Student: The target is an OmpA family protein from Varunaivibrio sulfuroxidans, with this sequence: MQVLFPPEQTKIPDDALNALGTLAQRMKGNDALRLQLLAYAGGADLNASKARRLSLSRALSVRSHLIQSGVRSTRIDVRALGDKSSKGDPNRVDITIVER

The starting design is a 69-residue minibinder: SKEEIKKFKFKALDVHFEIQDKDIADREAKAEILNLLQSAAEAVMAKEPDLEKAKSYFSQAMELFKKNA

Co-folded model of the target and the binder:
Amino acid sequence: MQVLFPPEQTKIPDDALNALGTLAQRMKGNDALRLQLLAYAGGADLNASKARRLSLSRALSVRSHLIQSGVRSTRIDVRALGDKSSKGDPNRVDITIVER
Amino acid sequence: SKEEIKKFKFKALDVHFEIQDKDIADREAKAEILNLLQSAAEAVMAKEPDLEKAKSYFSQAMELFKKNA
């Protein structure tokens, strides 16, 4: 699944909250699952350093929400990639479910 | 202050990137160092930022990094 962010924003959009809650429940029901969060940021005024910081902040907003929803922090892998988006919207966090 | 919180946040994020790219042989230790830095940044990103809690996480991360560097 993906969480799309408005430019320069780190707040999780309201339209993503239901999906994140469902994901947290799935994680709590199956201890074999882990999450990988890949975060990106892009924009005309973002140099590589600012893009890295913004992308990590987005990933941490999502991580914090999942922890508050009952997912253990050790089950969440974060990788912030800044402006190195390979596909799609450059302002996003991609969430992948991984089994052991 | 708000300036201190913002400066600490950027420091924690920048250090996270420095360590993310390092070749640390103990993969579990590297994961814990990064997890502690993430917790430090989150503590100052919260609605009620807690700079002392954030500094504690950051110090724990740096101690563990020194043991594994």
């Amino acid at each position: 699944m993906q969480v799309l962010f408005p430019p320069e924003q780190t707040k999780i959009p309201d339209d993503a909250l239901n999906a994140l809650g469902t994901l947290a429940q799935r994680m709590k029901g199956n201890d074999a699952l882990r999450l990988q969060l890949l975060a990106y940021a892009g924009g005309a005024d973002l140099n590589a350093s600012k893009a890295r910081r913004l992308s990590l902040s987005r990933a941490l907003s999502v991580r914090s929400h999942l922890i508050q929803s009952g997912v253990r922090s050790t089950r969440i892998d974060v990788r912030a990639l800044g402006d190195k988006s390979s596909k799609g919207d450059p302002n996003r966090v991609d969430i992948t479910i991984v089994e052991r | 202050s708000k300036e201190e919180i913002k400066k600490f946040k950027f420091k924690a994020l920048d250090v996270h990137f420095e360590i993310q790219d390092k070749d640390i042989a103990d993969r579990e230790a590297k994961a814990e160092i990064l997890n502690l830095l993430q917790s430090a940044a989150e503590a100052v990103m919260a609605k009620e930022p807690d700079l002392e809690k954030a500094k504690s996480y950051f110090s724990q991360a740096m101690e563990l990094f020194k043991k594994n560097a």

How does it sit?

Tutor: All structures and outcomes here are computed, not measured. From the binder's first helix, Phe10, Leu13, His16 and Phe17 cover a patch around the target's Arg53 and Leu56, while Asp14 and Asp21 form salt bridges with its Arg53 and Arg52. From the second helix, Asn35, Gln38 and Glu42 gather around the target's Arg63, and Met45 rests on its Ser57 and Leu60.

Student: What happens with leucine in place of the binder's Asn35?

Tutor: Predicted binding is sharply reduced. Asn35 hydrogen-bonds to the target's Arg63 and Ser73 backbone, which leucine's side chain cannot do. That may matter, but the variant has no reliable placement to inspect.

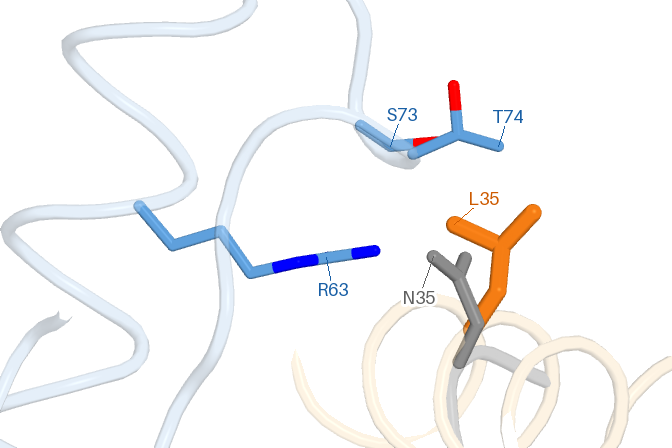
Leucine in place of Asn35, overlaid on the earlier pose near Arg63, Ser73 and Thr74, with the old side chain gray, the new one orange and target residues blue. Only one of the repeated predictions is pictured each time, with dashes for its possible hydrogen bonds; some don't hold up in repeat predictions, and the text doesn't count them.

Student: And tryptophan in place of Leu13, with tyrosine in place of Phe17?

Tutor: That scores below the starting design. Trp13 still lies against the target's Arg53 and Leu56, but Tyr17 loses Leu56, and the second helix gives up some packing. Despite new contacts with the target's Arg79 and Ala80, the larger rings may fit less well.

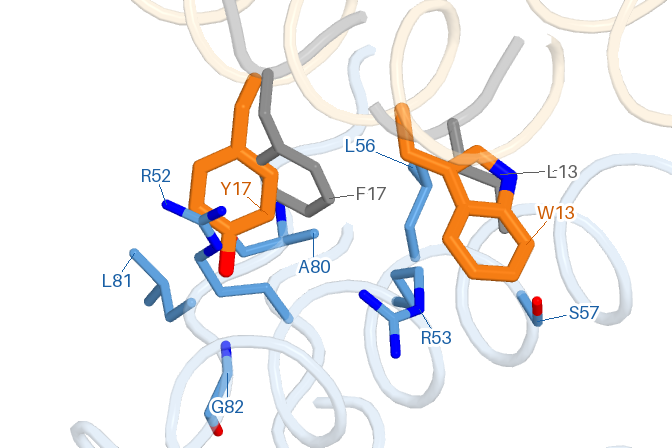
Tryptophan at 13 and tyrosine at 17, near the target's Arg52, Arg53, Leu56 and Ala80.

Student: What about histidine in place of Phe17 and methionine in place of Gln38?

Tutor: The pair is expected to hurt badly, and no dependable binding arrangement emerges. Phe17 covers the target's Arg52, Leu56 and Ala80, while Gln38 touches its Leu60 and Val78 and hydrogen-bonds to Arg63. Histidine is more polar and methionine lacks the amide, so either could be responsible.

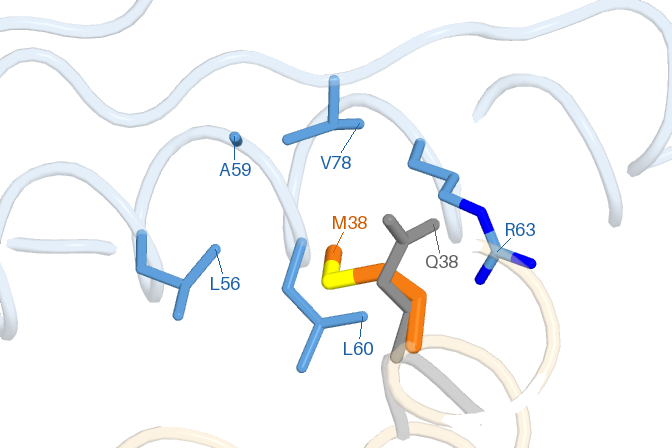
Methionine in place of Gln38, beside the target's Leu60, Arg63 and Val78.

Student: Aspartate in place of Ser39, on the second helix?

Tutor: Predicted binding is greatly improved. Serine only grazes the target's Arg63, whereas aspartate forms a salt bridge with it, a likely source of the gain. The binder's Gln20 and Asp21 also engage the target's Ala80 backbone and Arg79. This becomes the current lead.

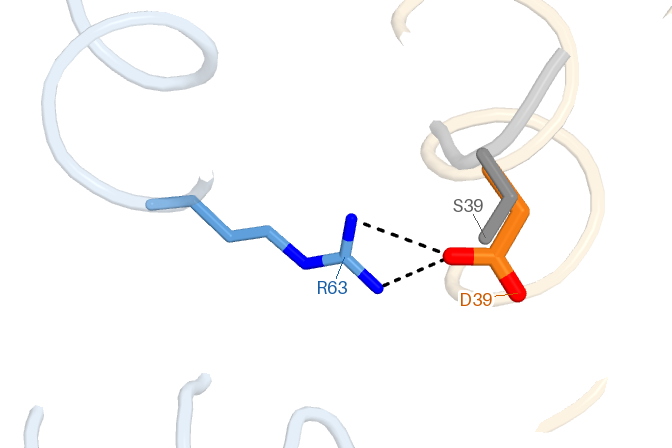
Aspartate in place of Ser39, beside the target's Arg63.

Student: Proline in place of Ala25, with arginine in place of Asn35?

Tutor: This scores above the current lead, and both swaps stay. Position 25 is in a loop, without lasting target contact either way. Arg35 trades asparagine's hydrogen bond to the target's Arg63 for packing on Thr74. That packing or a stiffer loop might help, but the round cannot separate them.

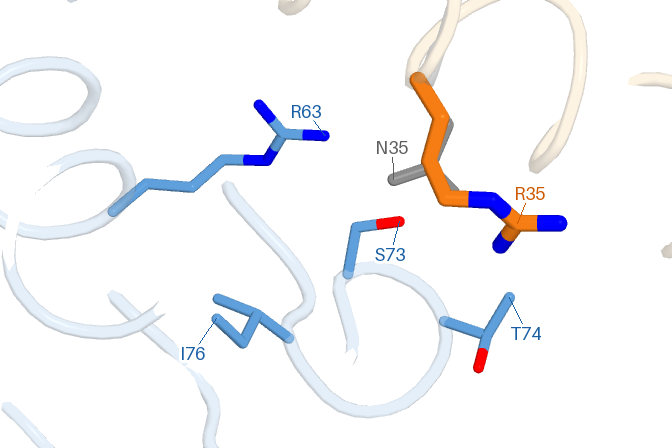
Arginine in place of Asn35, near the target's Arg63, Ser73 and Thr74.

Student: Serine in place of Asp39, and valine in place of Glu42?

Tutor: That is predicted to bind much worse. Both salt bridges to the target's Arg63 go, although Ser39 hydrogen-bonds to it. Glu42 lies across the target's Leu60, Arg63 and Ser64, while valine reaches only Leu60. Lost charge pairing may contribute, as may valine's poor fit in helices.

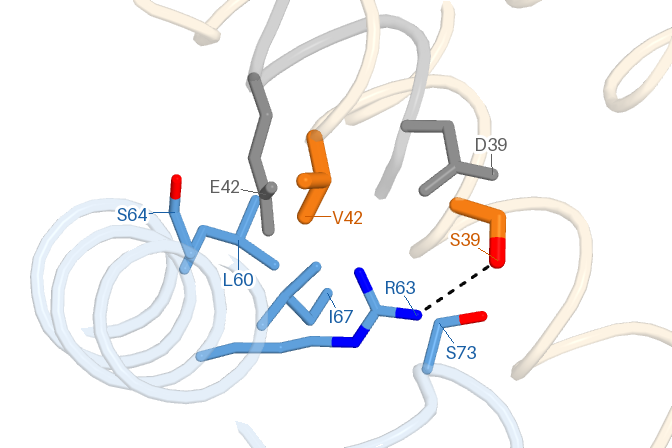
Serine at 39 and valine at 42, near the target's Leu60, Arg63 and Ser64.

Student: How do proline in place of Leu13 and glutamate in place of Gln20 fare?

Tutor: They score far below the current lead, and the binder's position becomes uncertain. Leu13 sits against the target's Arg53 and Leu56, and Gln20 meets its Arg79 and Ala80 backbone. Proline within a helix breaks backbone hydrogen bonding, making it the likelier culprit.

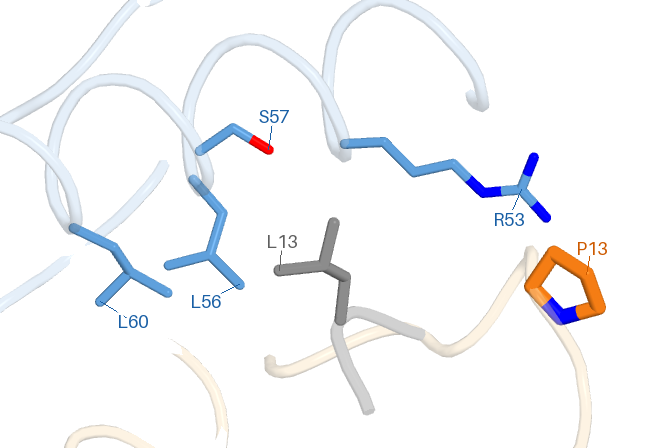
Proline in place of Leu13, overlaid on the earlier pose near the target's Arg53 and Leu56.

Student: Arginine in place of Lys2, with lysine in place of Phe10?

Tutor: These are expected to help, and both join the current lead. Position 2 makes no sustained target contact. Lys10 packs against the target's Arg53 as phenylalanine does, but brings like charges together, normally a penalty. The binder's Lys9 gains a hydrogen bond to the target's Ser57, though the contacts don't clearly explain the result.

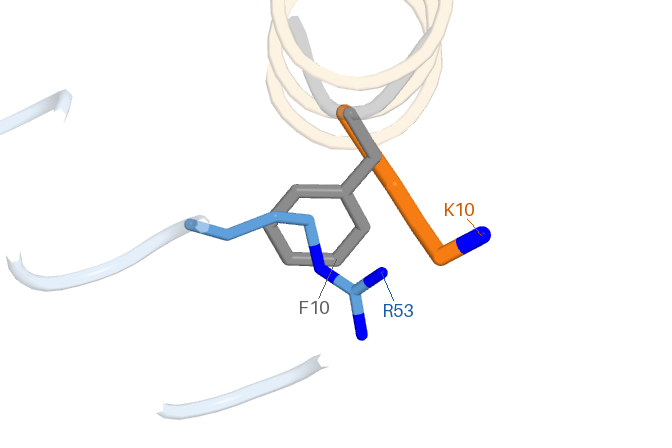
Lysine in place of Phe10, beside the target's Arg53.

Student: Phenylalanine in place of Arg35, and serine in place of Ala41?

Tutor: Predicted binding is heavily reduced. The binder docks differently, with position 35 leaving the target's Thr74 for Arg52, Arg53 and Leu56. Ser41 loses alanine's faint touch on the target's Leu60. Perhaps the exposed ring favors another patch.

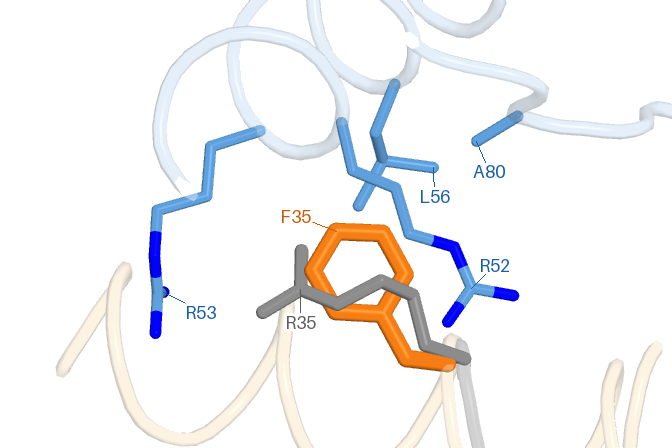
Phenylalanine in place of Arg35, with the old binder overlaid on the new pose near the target's Arg52, Arg53 and Leu56.

Student: Asparagine in place of Asp39, and alanine in place of Glu42?

Tutor: Predicted binding is essentially unchanged, and the current lead stays. Asn39 hydrogen-bonds to the target's Arg63, and Ala42 merely brushes its Ser64. Both salt bridges are gone, so their loss alone probably doesn't explain the serine and valine result. Alanine's comfort in a helix may be part of the difference.

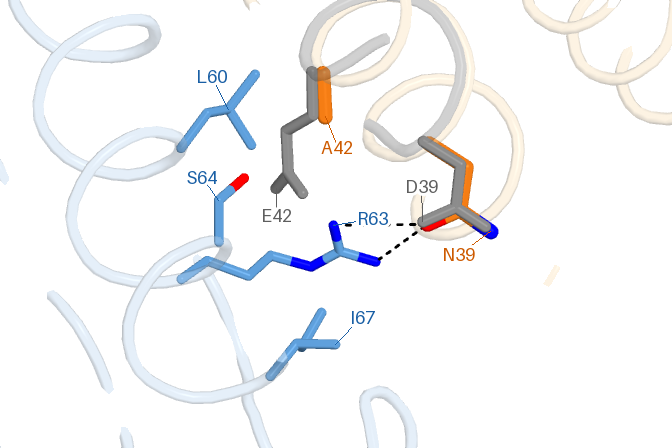
Asparagine at 39 and alanine at 42, near the target's Arg63 and Ser64.

Student: Methionine in place of Gln20, with lysine in place of Glu42?

Tutor: That variant is predicted to bind worse. Position 20 only skims the target's Val78, before and after. Lys42 keeps the target's Ser64 but loses Leu60 and Arg63, and its positive charge plausibly suits that arginine poorly.

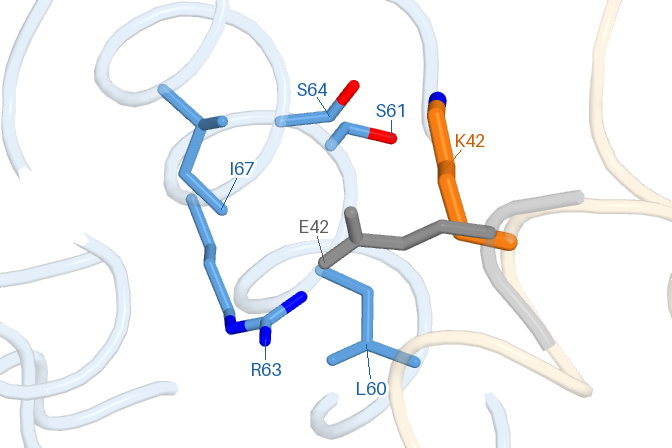
Lysine in place of Glu42, near the target's Leu60, Arg63 and Ser64.

Student: Tyrosine in place of Lys10, and valine in place of Gln20?

Tutor: The pair scores about level with the current lead and is not kept. Tyr10 packs on the target's Arg53 without the charge repulsion, and Val20 loses a marginal contact with its Val78. Both positions seem tolerant, unless their effects cancel.

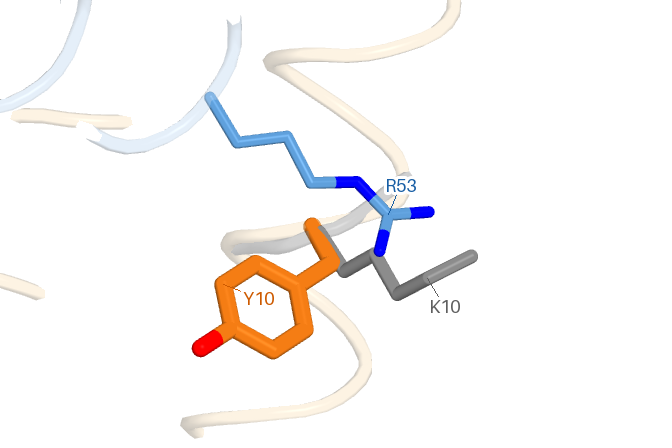
Tyrosine in place of Lys10, beside the target's Arg53.

Student: Tyrosine in place of both Gln38 and Glu42?

Tutor: Predicted binding is severely reduced, with no trustworthy model of the complex. The original residues fit against the target's Leu60 and make polar contacts with its Arg63. Bulky rings may crowd that space.

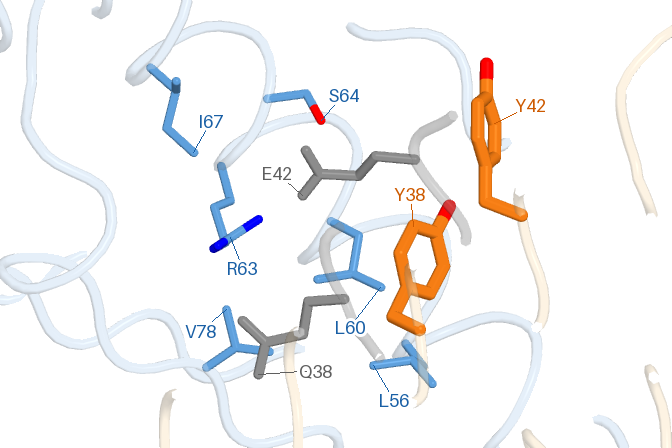
Tyrosines at 38 and 42, near the target's Leu60, Arg63, Ser64 and Val78.

Student: What about just methionine in place of Glu42?

Tutor: It is expected to hurt. Methionine keeps the target's Leu60 but loses Ser64 and Arg63, salt bridge included. The binder's Met45 leaves Leu60, and its first helix changes contacts too. Since alanine is tolerated alongside Asn39, a long side chain that cannot pair with the arginine may be the problem.

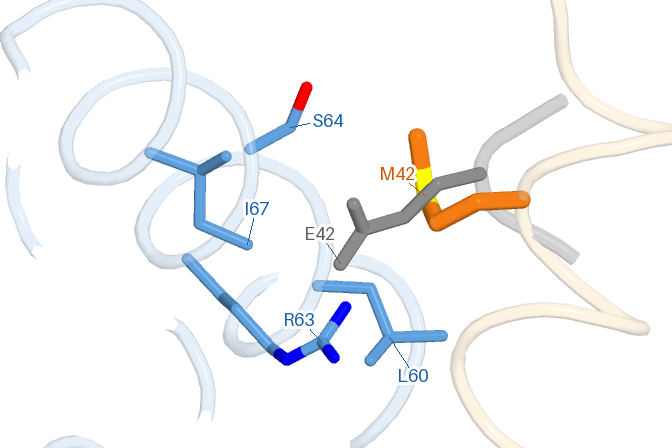
Methionine in place of Glu42, near the target's Leu60, Arg63 and Ser64.

Student: Lysine in place of Arg35, and leucine in place of Met45?

Tutor: Together they score far below the current lead. Yet Lys35 keeps the target's Thr74 and adds a salt bridge to its Asp77, while Leu45 keeps its Ser57 and Leu60. The binder's Lys9 loses its hydrogen bond and Gln38 some packing, but the contacts hardly account for so large a drop.

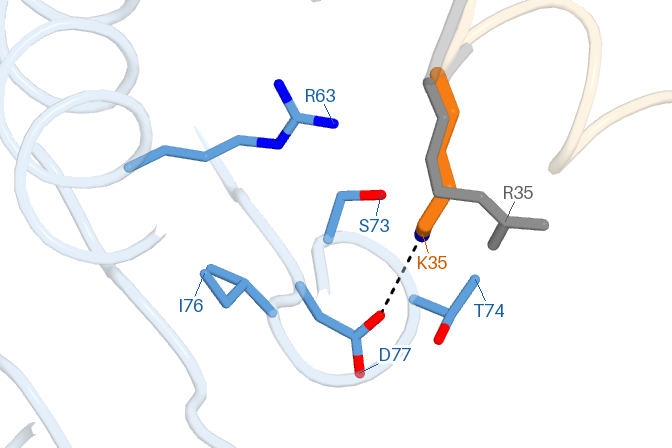
Lysine in place of Arg35, near the target's Thr74 and Asp77.

Student: Glutamate in place of Gln38, with phenylalanine in place of Met45?

Tutor: This is predicted to bind far worse. Glu38 retains its packing and turns the hydrogen bond with the target's Arg63 into a salt bridge. However, Phe45 comes away from the target's Ser57 and Leu60, the binder's Glu42 loses packing, and its Arg35 approaches the target's like-charged Arg34. The ring may fit poorly, or the acids may be crowded.

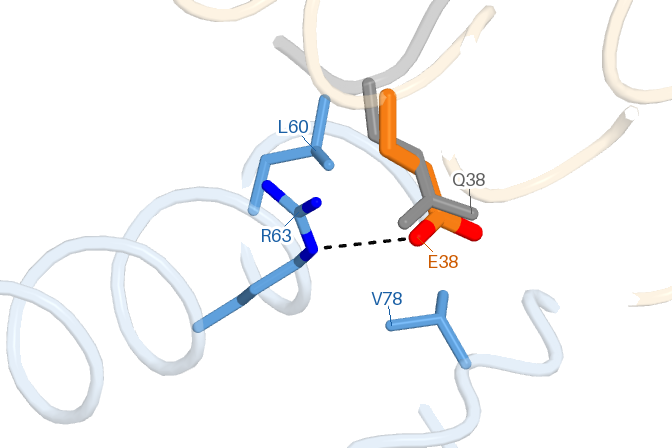
Glutamate in place of Gln38, beside the target's Leu60, Arg63 and Val78.

Student: Which design comes out best overall?

Tutor: The one carrying Arg2, Lys10, Pro25, Arg35 and Asp39. It has a confidently modelled interface and is predicted to bind far better than the start.

Its sequence is: SREEIKKFKKKALDVHFEIQDKDIPDREAKAEILRLLQDAAEAVMAKEPDLEKAKSYFSQAMELFKKNA

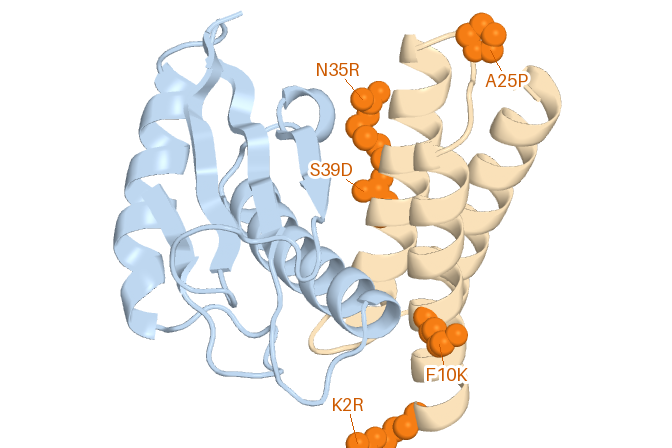
The final complex, with the target pale blue, the binder pale orange and side chains that differ from the start as orange spheres.

Student: So what does this target want from a binder?

Tutor: The predictions favor nonpolar cover for its Leu56 and Leu60, with acidic or polar partners for the nearby arginines. On the binder's first helix, that means Leu13 and Phe17, with Asp14 facing the target's Arg53, while positions 10 and 20 look more forgiving. On the second, it means Gln38, Asp39 and Glu42 around the target's Arg63, flexible Met45 on its Leu60, and Arg35 on its Thr74. Asp39 has the clearest support, although asparagine there is tolerated together with Ala42.

The predictions disfavor leucine in place of Asn35 and methionine at 42. From paired swaps, where blame is less certain, they also argue against proline within the first helix, larger rings at 13 and 17, aromatics at 35, 38, 42 or 45, and valine or lysine at 42. An added salt bridge is not enough to expect a gain, so the surrounding packing deserves equal attention.